Engineer: The target is fumarylpyruvate hydrolase: MTAYVLPPPAPASVPVEGETAVFPVRRILCVGRNYAAHRREMGGDDRDPPFFFAKPADAIVPPGGAVRYPPRTADLHHEIELVVALKGGGADVPVEQALDLVFGYAVGVDLTRRDLQNAAKEKGHPWDAAKGFDASAPISAISKRDGAPPQGRIALSVNGQLRQEGQVADMIWSVAEVIAEASKLWTLAPGDLIFTGTPEGVGPIVPGDLVEGEVEGVGQLHFTVSA

The starting nanobody, numbered sequentially along its chain, is: QLQLVESGGGLVQAGGSLRLSCTASGRTYRMGWFRQGPGKEREFVASINVNIGVTYYADSVKGRFTISRDNAKNTLYLQMNSLKSEDTAVYYCAKATRLSGLTSIYDADGYVVWGKGTRVTVSS

Backbone model:
């Protein structure tokens, strides 16, 4: 029995629809520029491939959790994303086997301190402060589903006004391709979450805003930004 | 095609209360209440996302009206308290789907199924 000099932190976890057991979050990987319209919105070239970054596992905000406006920003942005949850793993996973690793899907928001991200981009610095801050990954309950995700609408509204809308079918890398590409860079494992990119229409939210997100066939989330 | 059926309207004294009901069937994303007063355009009152329970209210009714849904009965309610003469109107139940292109919950144009309305008269 391992003795710890400090109490070990509680594992981050996400509810699973229809289950009393929860999904343990091991690692959060994220895909940037996985929708062509969002890539152009951010000033990118259509030929630039998607890329990865990460959030800490404890950035997760499950349903009912608090999303406080984070410090050191005047420009907090929403990014609606389909999230894939893994029940398996491996390195160098062939694309033909990638969907076998899927536990299910959720709706997530990749909260971004856009001003910090732009400053980091300008200086070639890592994006950890811009992307990996406390409560930066609100997420729905996971809907269990083997294989490919539903291919339909992904959308987000703020205070009842539609801000983002797209189709999961329009992702540059499919879920299978995302898993395969991620497995070239990391050994994937059960408990990994992958935020798969956001469609166009990212923009600011402020304290008091009520955010709703959805992915057709997967689920919905909501949260209020507190001061 | 399917119509929504409102009920519960009537005459009430200022400061009183009423509860409106709206029965609906079929797939839905969001339901709402709109009202049209004499000589006025139809205006937003309240809405609810029926799947997750998120609600919105017009500023003029915030704190006085409560929208709710009984999923077992497929029934939408509007509890109206502390009624004012300005609340006199025909109240309409409305329903939207994401497939209908609803861009704002406040705009009547995004709601695709409407009831015939129920009249509420608030006497002073």
């Amino acid at each position: 029995m391992t003795a710890y000099v400090l109490p070990p932190p509680a594992p981050a976890s996400v509810p699973v629809e229809g289950e009393t057991a929860v999904f343990p979050v091991r690692r959060i990987l994220c895909v940037g520029r996985n929708y062509a319209a969002h890539r152009r919105e951010m000033g990118g070239d259509d030929r630039d491939p998607p890329f990865f970054f990460a959030k800490p596992a404890d950035a997760i905000v499950p349903p009912g959790g608090a999303v406080r406006y984070p410090p050191r920003t005047a420009d907090l942005h929403h990014e609606i994303e389909l999230v894939v949850a893994l029940k398996g793993g491996g390195a160098d996973v062939p694309v033909e086997q990638a969907l076998d690793l899927v536990f299910g899907y959720a709706v997530g928001v990749d909260l971004t301190r856009r001003d910090l991200q732009n400053a980091a981009k300008e200086k070639g610095h890592p994006w950890d402060a811009a992307k990996g801050f406390d409560a930066s990954a609100p997420i729905s309950a996971i809907s269990k589903r083997d294989g490919a995700p539903p291919q339909g609408r992904i959308a987000l509204s703020v205070n009842g006004q539609l801000r983002q809308e797209g189709q999961v079918a329009d992702m540059i890398w499919s879920v299978a391709e995302v898993i395969a590409e991620a497995s070239k860079l990391w050994t994937l494992a059960p408990g990994d979450l992958i935020f798969t990119g956001t469609p166009e229409g990212v923009g600011p939210i402020v304290p008091g805003d009520l955010v709703e997100g959805e992915v057709e066939g997967v689920g919905q989330l909501h949260f209020t930004v507190s001061a | 095609q399917l119509q929504l059926v409102e009920s519960g309207g009537g005459l009430v004294q200022a400061g009183g209360s009423l509860r409106l009901s709206c029965t609906a069937s079929g797939r839905t994303y969001r339901m709402g209440w709109f009202r049209q007063g004499p000589g006025k355009e139809r205006e937003f009152v309240a809405s609810i996302n029926v799947n997750i329970g998120v609600t919105y209210y017009a500023d003029s009714v915030k704190g006085r009206f409560t929208i709710s849904r009984d999923n077992a009965k497929n029934t939408l309610y509007l509890q109206m308290n502390s009624l004012k003469s300005e609340d006199t109107a025909v109240y309409y139940c409305a329903k939207a789907t994401r497939l209908s292109g609803l861009t704002s919950i406040y705009d009547a144009d995004g709601y695709v199924v409407w009831g015939k309305g129920t009249r509420v008269t608030v006497s002073s």

Analyst: All structures and binding effects here are inferred by computation, not measured.

Engineer: What do the binder swaps G101H and I105V do together?

Analyst: The candidate outperforms the start in silico and becomes the working design. V105 keeps isoleucine's backbone hydrogen bond and packing with target G160, while H101 grazes target R153, where glycine had no steady partner. Binder Y29, R98 and L99 gain contacts with target E212, E216 and A155, respectively, as binder I52 and Y106 lose some. Neither swap can be credited alone.

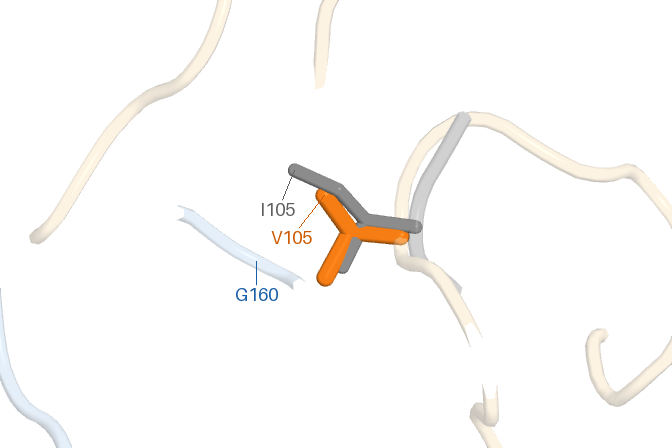
I105V beside target G160, with the old side chain gray, the new one orange and target residues blue. The close-ups each come from a single predicted structure, whose polar contacts are dashed; only those that persist from model to model count as bonds in the text.

Engineer: What about S100E with Y106S?

Analyst: Computed binding goes down sharply, and no reliable bound arrangement emerges. S100 had rested against target R153 and E165, and Y106 had brushed target N159 and Q161. Glutamate might be repelled by E165, but either swap could be responsible.

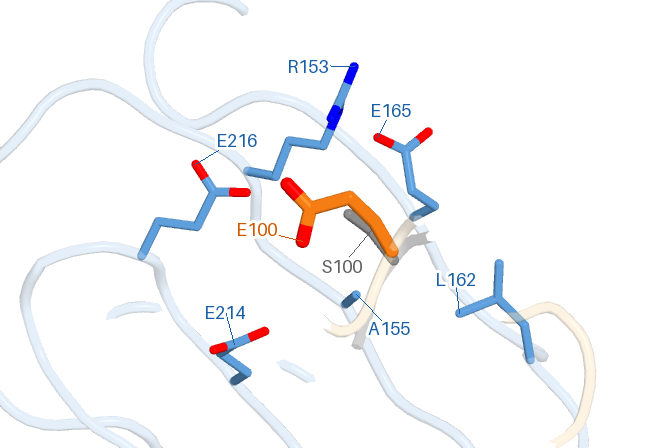
S100E overlaid on the working design's pose, near target R153, E165 and E216.

Engineer: And S104N?

Analyst: It ranks lower. Asparagine hydrogen-bonds to target Q161, as serine does, and adds packing against it, so the contacts don't explain the drop.

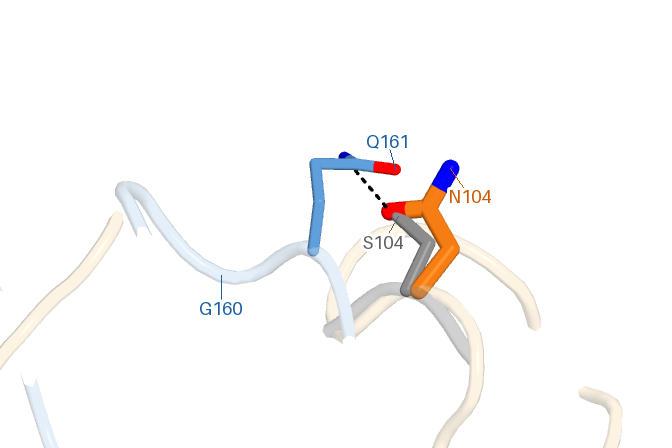
S104N beside target G160 and Q161.

Engineer: How does Y106N fare?

Analyst: It is predicted to bind far worse. Tyrosine only skims target N159 and Q161, and asparagine makes no lasting contact. That seems too small a loss for the effect, so the ring may also support the binder's own loop.

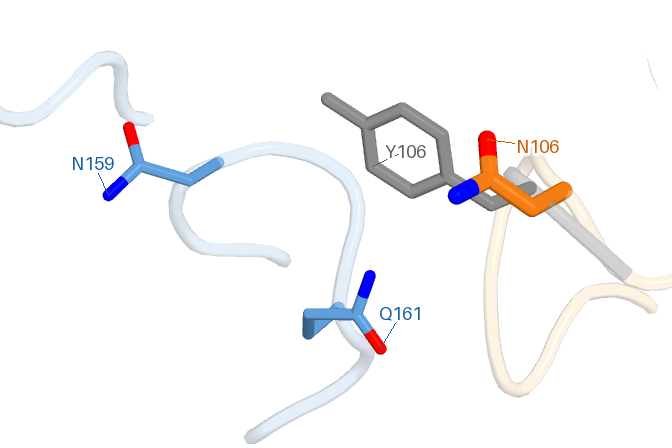
Y106N with target N159 and Q161.

Engineer: Suppose I52Q accompanies S104N?

Analyst: The candidate ranks about level, so neither swap is kept. Isoleucine touches only target H222, whereas glutamine lies along Q220, L221 and H222 and hydrogen-bonds to the histidine. N104 meets target Q161 without serine's hydrogen bond. Since S104N alone ranks lower, I52Q probably compensates.

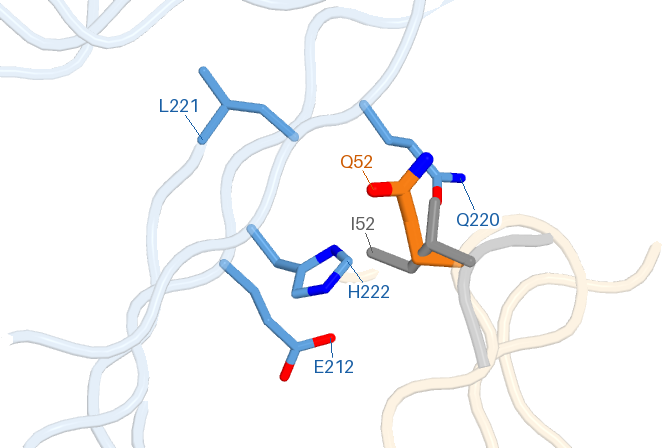
I52Q with target E212, Q220, L221 and H222.

Engineer: What happens with Y56R?

Analyst: It underperforms heavily in silico, with no dependable placement on the target. Tyrosine sits against target N159, G160 and L210, hydrogen-bonding to the G160 backbone and to E212. Arginine could in principle pair with that glutamate, but apparently cannot replace the rigid ring and its hydroxyl.

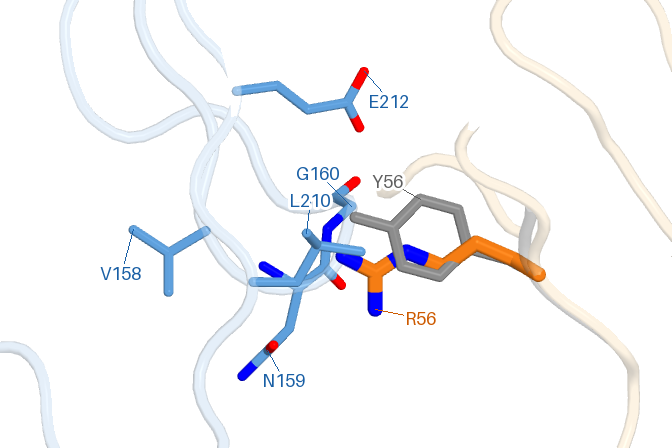
Y56R overlaid on the working design's pose, near target N159, G160, L210 and E212.

Engineer: And Y29R plus I52L?

Analyst: Computed binding is essentially unchanged, and the working design stands. Position 29 trades a hydrogen bond to target E212 and packing against Q220 for a salt bridge with E214. Leucine extends beyond target H222 to E212, Q220 and L221, but binder R98 loses its salt bridge with target E216. Gains and losses may cancel.

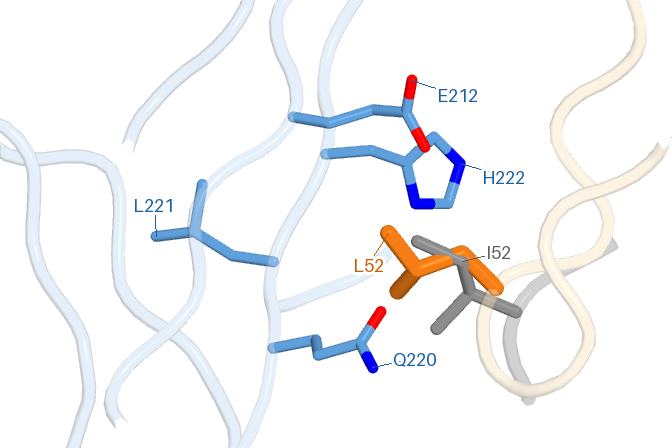
I52L with target E212, Q220, L221 and H222.

Engineer: What does S104Y do?

Analyst: It comes out far behind in the prediction. Tyrosine leans on target G160 and Q161 but gives up the hydrogen bond to Q161, and binder S100 loses its packing against target R153. Together with S104N, this suggests the position suits a small side chain.

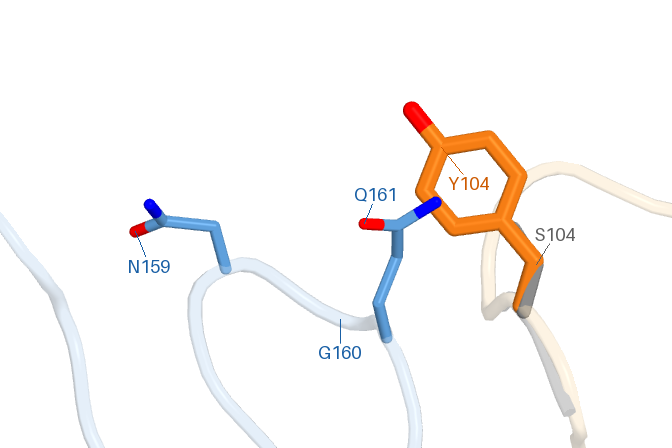
S104Y beside target N159, G160 and Q161.

Engineer: How about Y56I?

Analyst: It ranks far lower, and its position on the target is uncertain. Isoleucine is hydrophobic enough for target L210, but its side chain cannot make tyrosine's hydrogen bonds to G160 and E212, which probably matters.

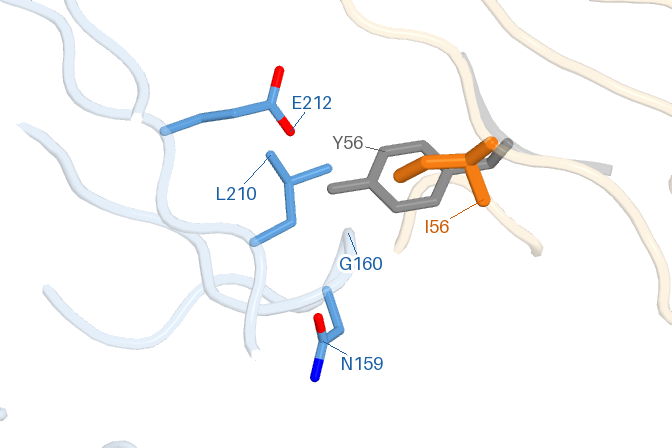
Y56I with target N159, G160, L210 and E212.

Engineer: And Y56T combined with S100E?

Analyst: That pair is predicted to bind much worse, with no trustworthy complex to inspect. Threonine's hydroxyl likely cannot reach tyrosine's partners, while glutamate adds negative charge where serine met target E165. Their effects can't be separated.

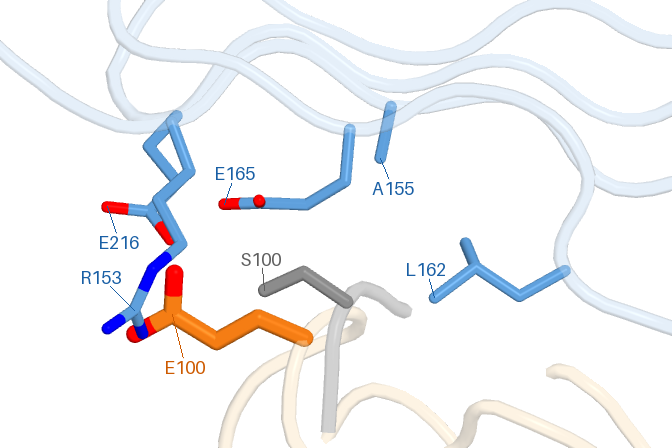
S100E overlaid on the working design's pose, near target R153, L162 and E165.

Engineer: What comes of H101K?

Analyst: Computed binding goes down. A faint contact with target R153 gives way to one with E165, without a salt bridge. Binder Y29 loses its hydrogen bond to target E212, and binder L99 its packing against target A155 and L156, so the cost may be indirect.

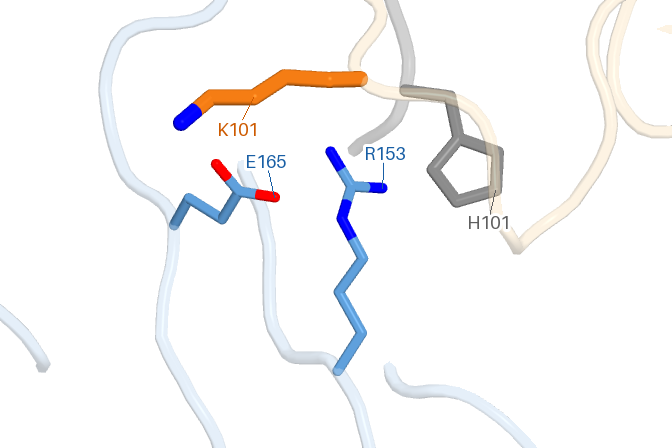
H101K with target R153 and E165.

Engineer: What about Y56L with S104H?

Analyst: The candidate falls far behind in the prediction and has no convincing docked position. Leucine lacks tyrosine's hydroxyl, and histidine adds bulk where serine bonded to target Q161. Single swaps at both positions also rank lower, so both may contribute.

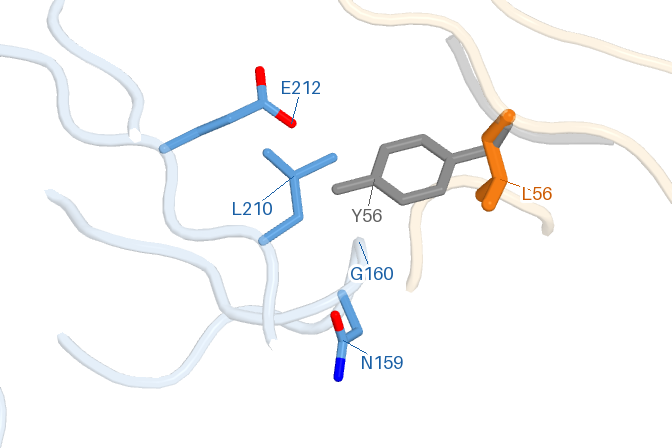
Y56L overlaid on the working design's pose, near target N159, G160, L210 and E212.

Engineer: And N51T with V105T?

Analyst: It underperforms in silico. Position 51 still just grazes target Q220, and T105 retains valine's backbone hydrogen bond and packing with target G160. The contacts leave the decline unexplained.

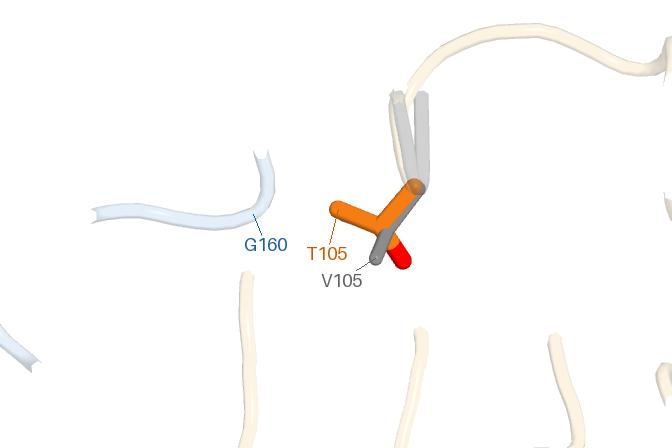
V105T beside target G160.

Engineer: How do I52Q and T103V fare together?

Analyst: They come out ahead in the prediction, and both join the working design. Glutamine again widens isoleucine's contact to target Q220 and L221 and hydrogen-bonds to H222. V103 preserves threonine's backbone pairing with target L162, and valine generally suits such strand-like geometry. The earlier I52Q candidate suggests glutamine helps, but valine's share is unknown.

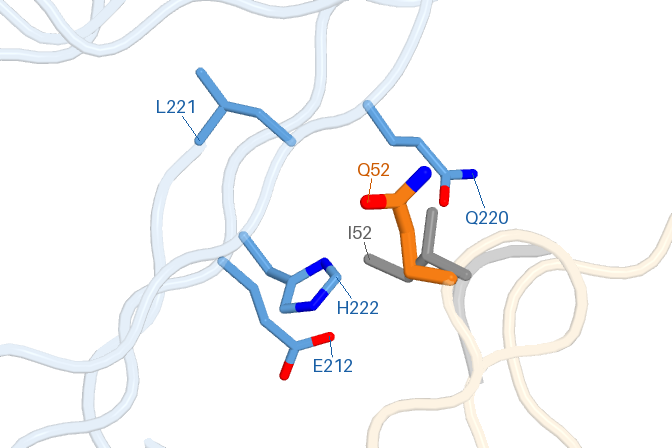
I52Q beside target E212, Q220, L221 and H222.

Engineer: What does G110S do?

Analyst: It ranks higher and is carried forward. Neither glycine nor serine steadily touches the target. Elsewhere, binder Y29 gains packing against target E214, binder N49 loses its hydrogen bond to target E212, and binder R98 approaches the likewise positive target R153. These shifts don't clearly explain the gain, though serine may make the loop less flexible.

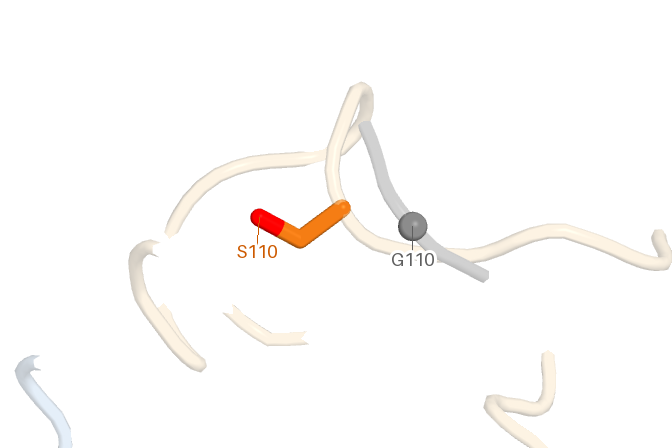
G110S, with no target residue near enough to draw.

Engineer: And Y29N with V103S?

Analyst: Computed binding goes down steeply. N29 only brushes target E214 and Q220, losing tyrosine's packing there and its hydrogen bond to E212. S103 keeps the backbone bond to target L162, but binder L99 loses packing against target A155 and L156. Either swap could be at fault.

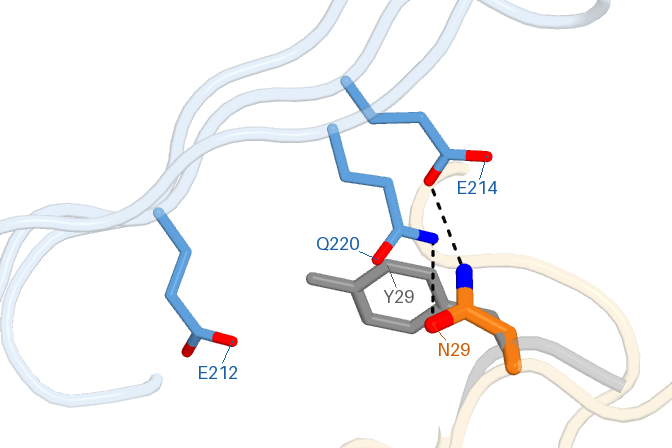
Y29N with target E212, E214 and Q220.

Engineer: Which design ranks highest overall?

Analyst: The one carrying I52Q, G101H, T103V, I105V and G110S. It is predicted to bind far better than the start, with a confidently modelled interface: QLQLVESGGGLVQAGGSLRLSCTASGRTYRMGWFRQGPGKEREFVASINVNQGVTYYADSVKGRFTISRDNAKNTLYLQMNSLKSEDTAVYYCAKATRLSHLVSVYDADSYVVWGKGTRVTVSS

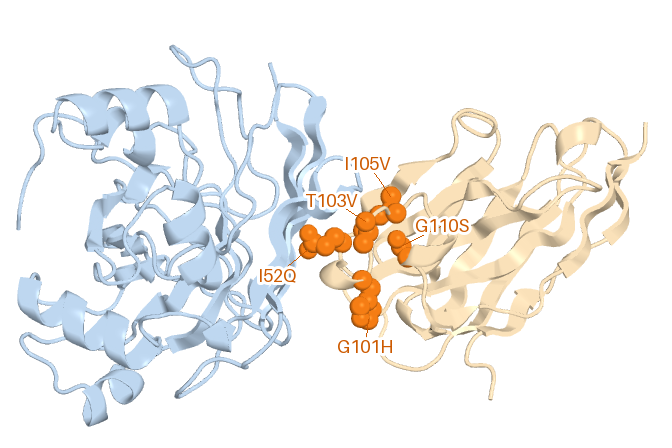
The whole final complex, with the target pale blue, the binder pale orange and side chains that differ from the start as orange spheres.

Engineer: What does this target want from a binder?

Analyst: The predictions favor backbone pairing from binder positions 103 and 105 to target L162 and G160, with valine at both in the best design and a small serine between them bonding to target Q161. They strongly favor tyrosine at binder 56, which combines packing with hydrogen bonds to target G160 and E212. Binder Y29 and R30 also engage E212, and a long, polar glutamine at 52 appears to suit the target strand from Q220 to H222. Binder V54 and L99 supply hydrophobic packing, while binder R98 pairs with target E216.

The predictions also favor keeping binder H101, Y106 and S110, despite little or no direct contact. They argue against replacing Y56 or enlarging S104. Glutamate at 100, asparagine at 29, serine at 103 and threonine at 51 or 105 look unfavorable too, though that evidence comes only from paired swaps.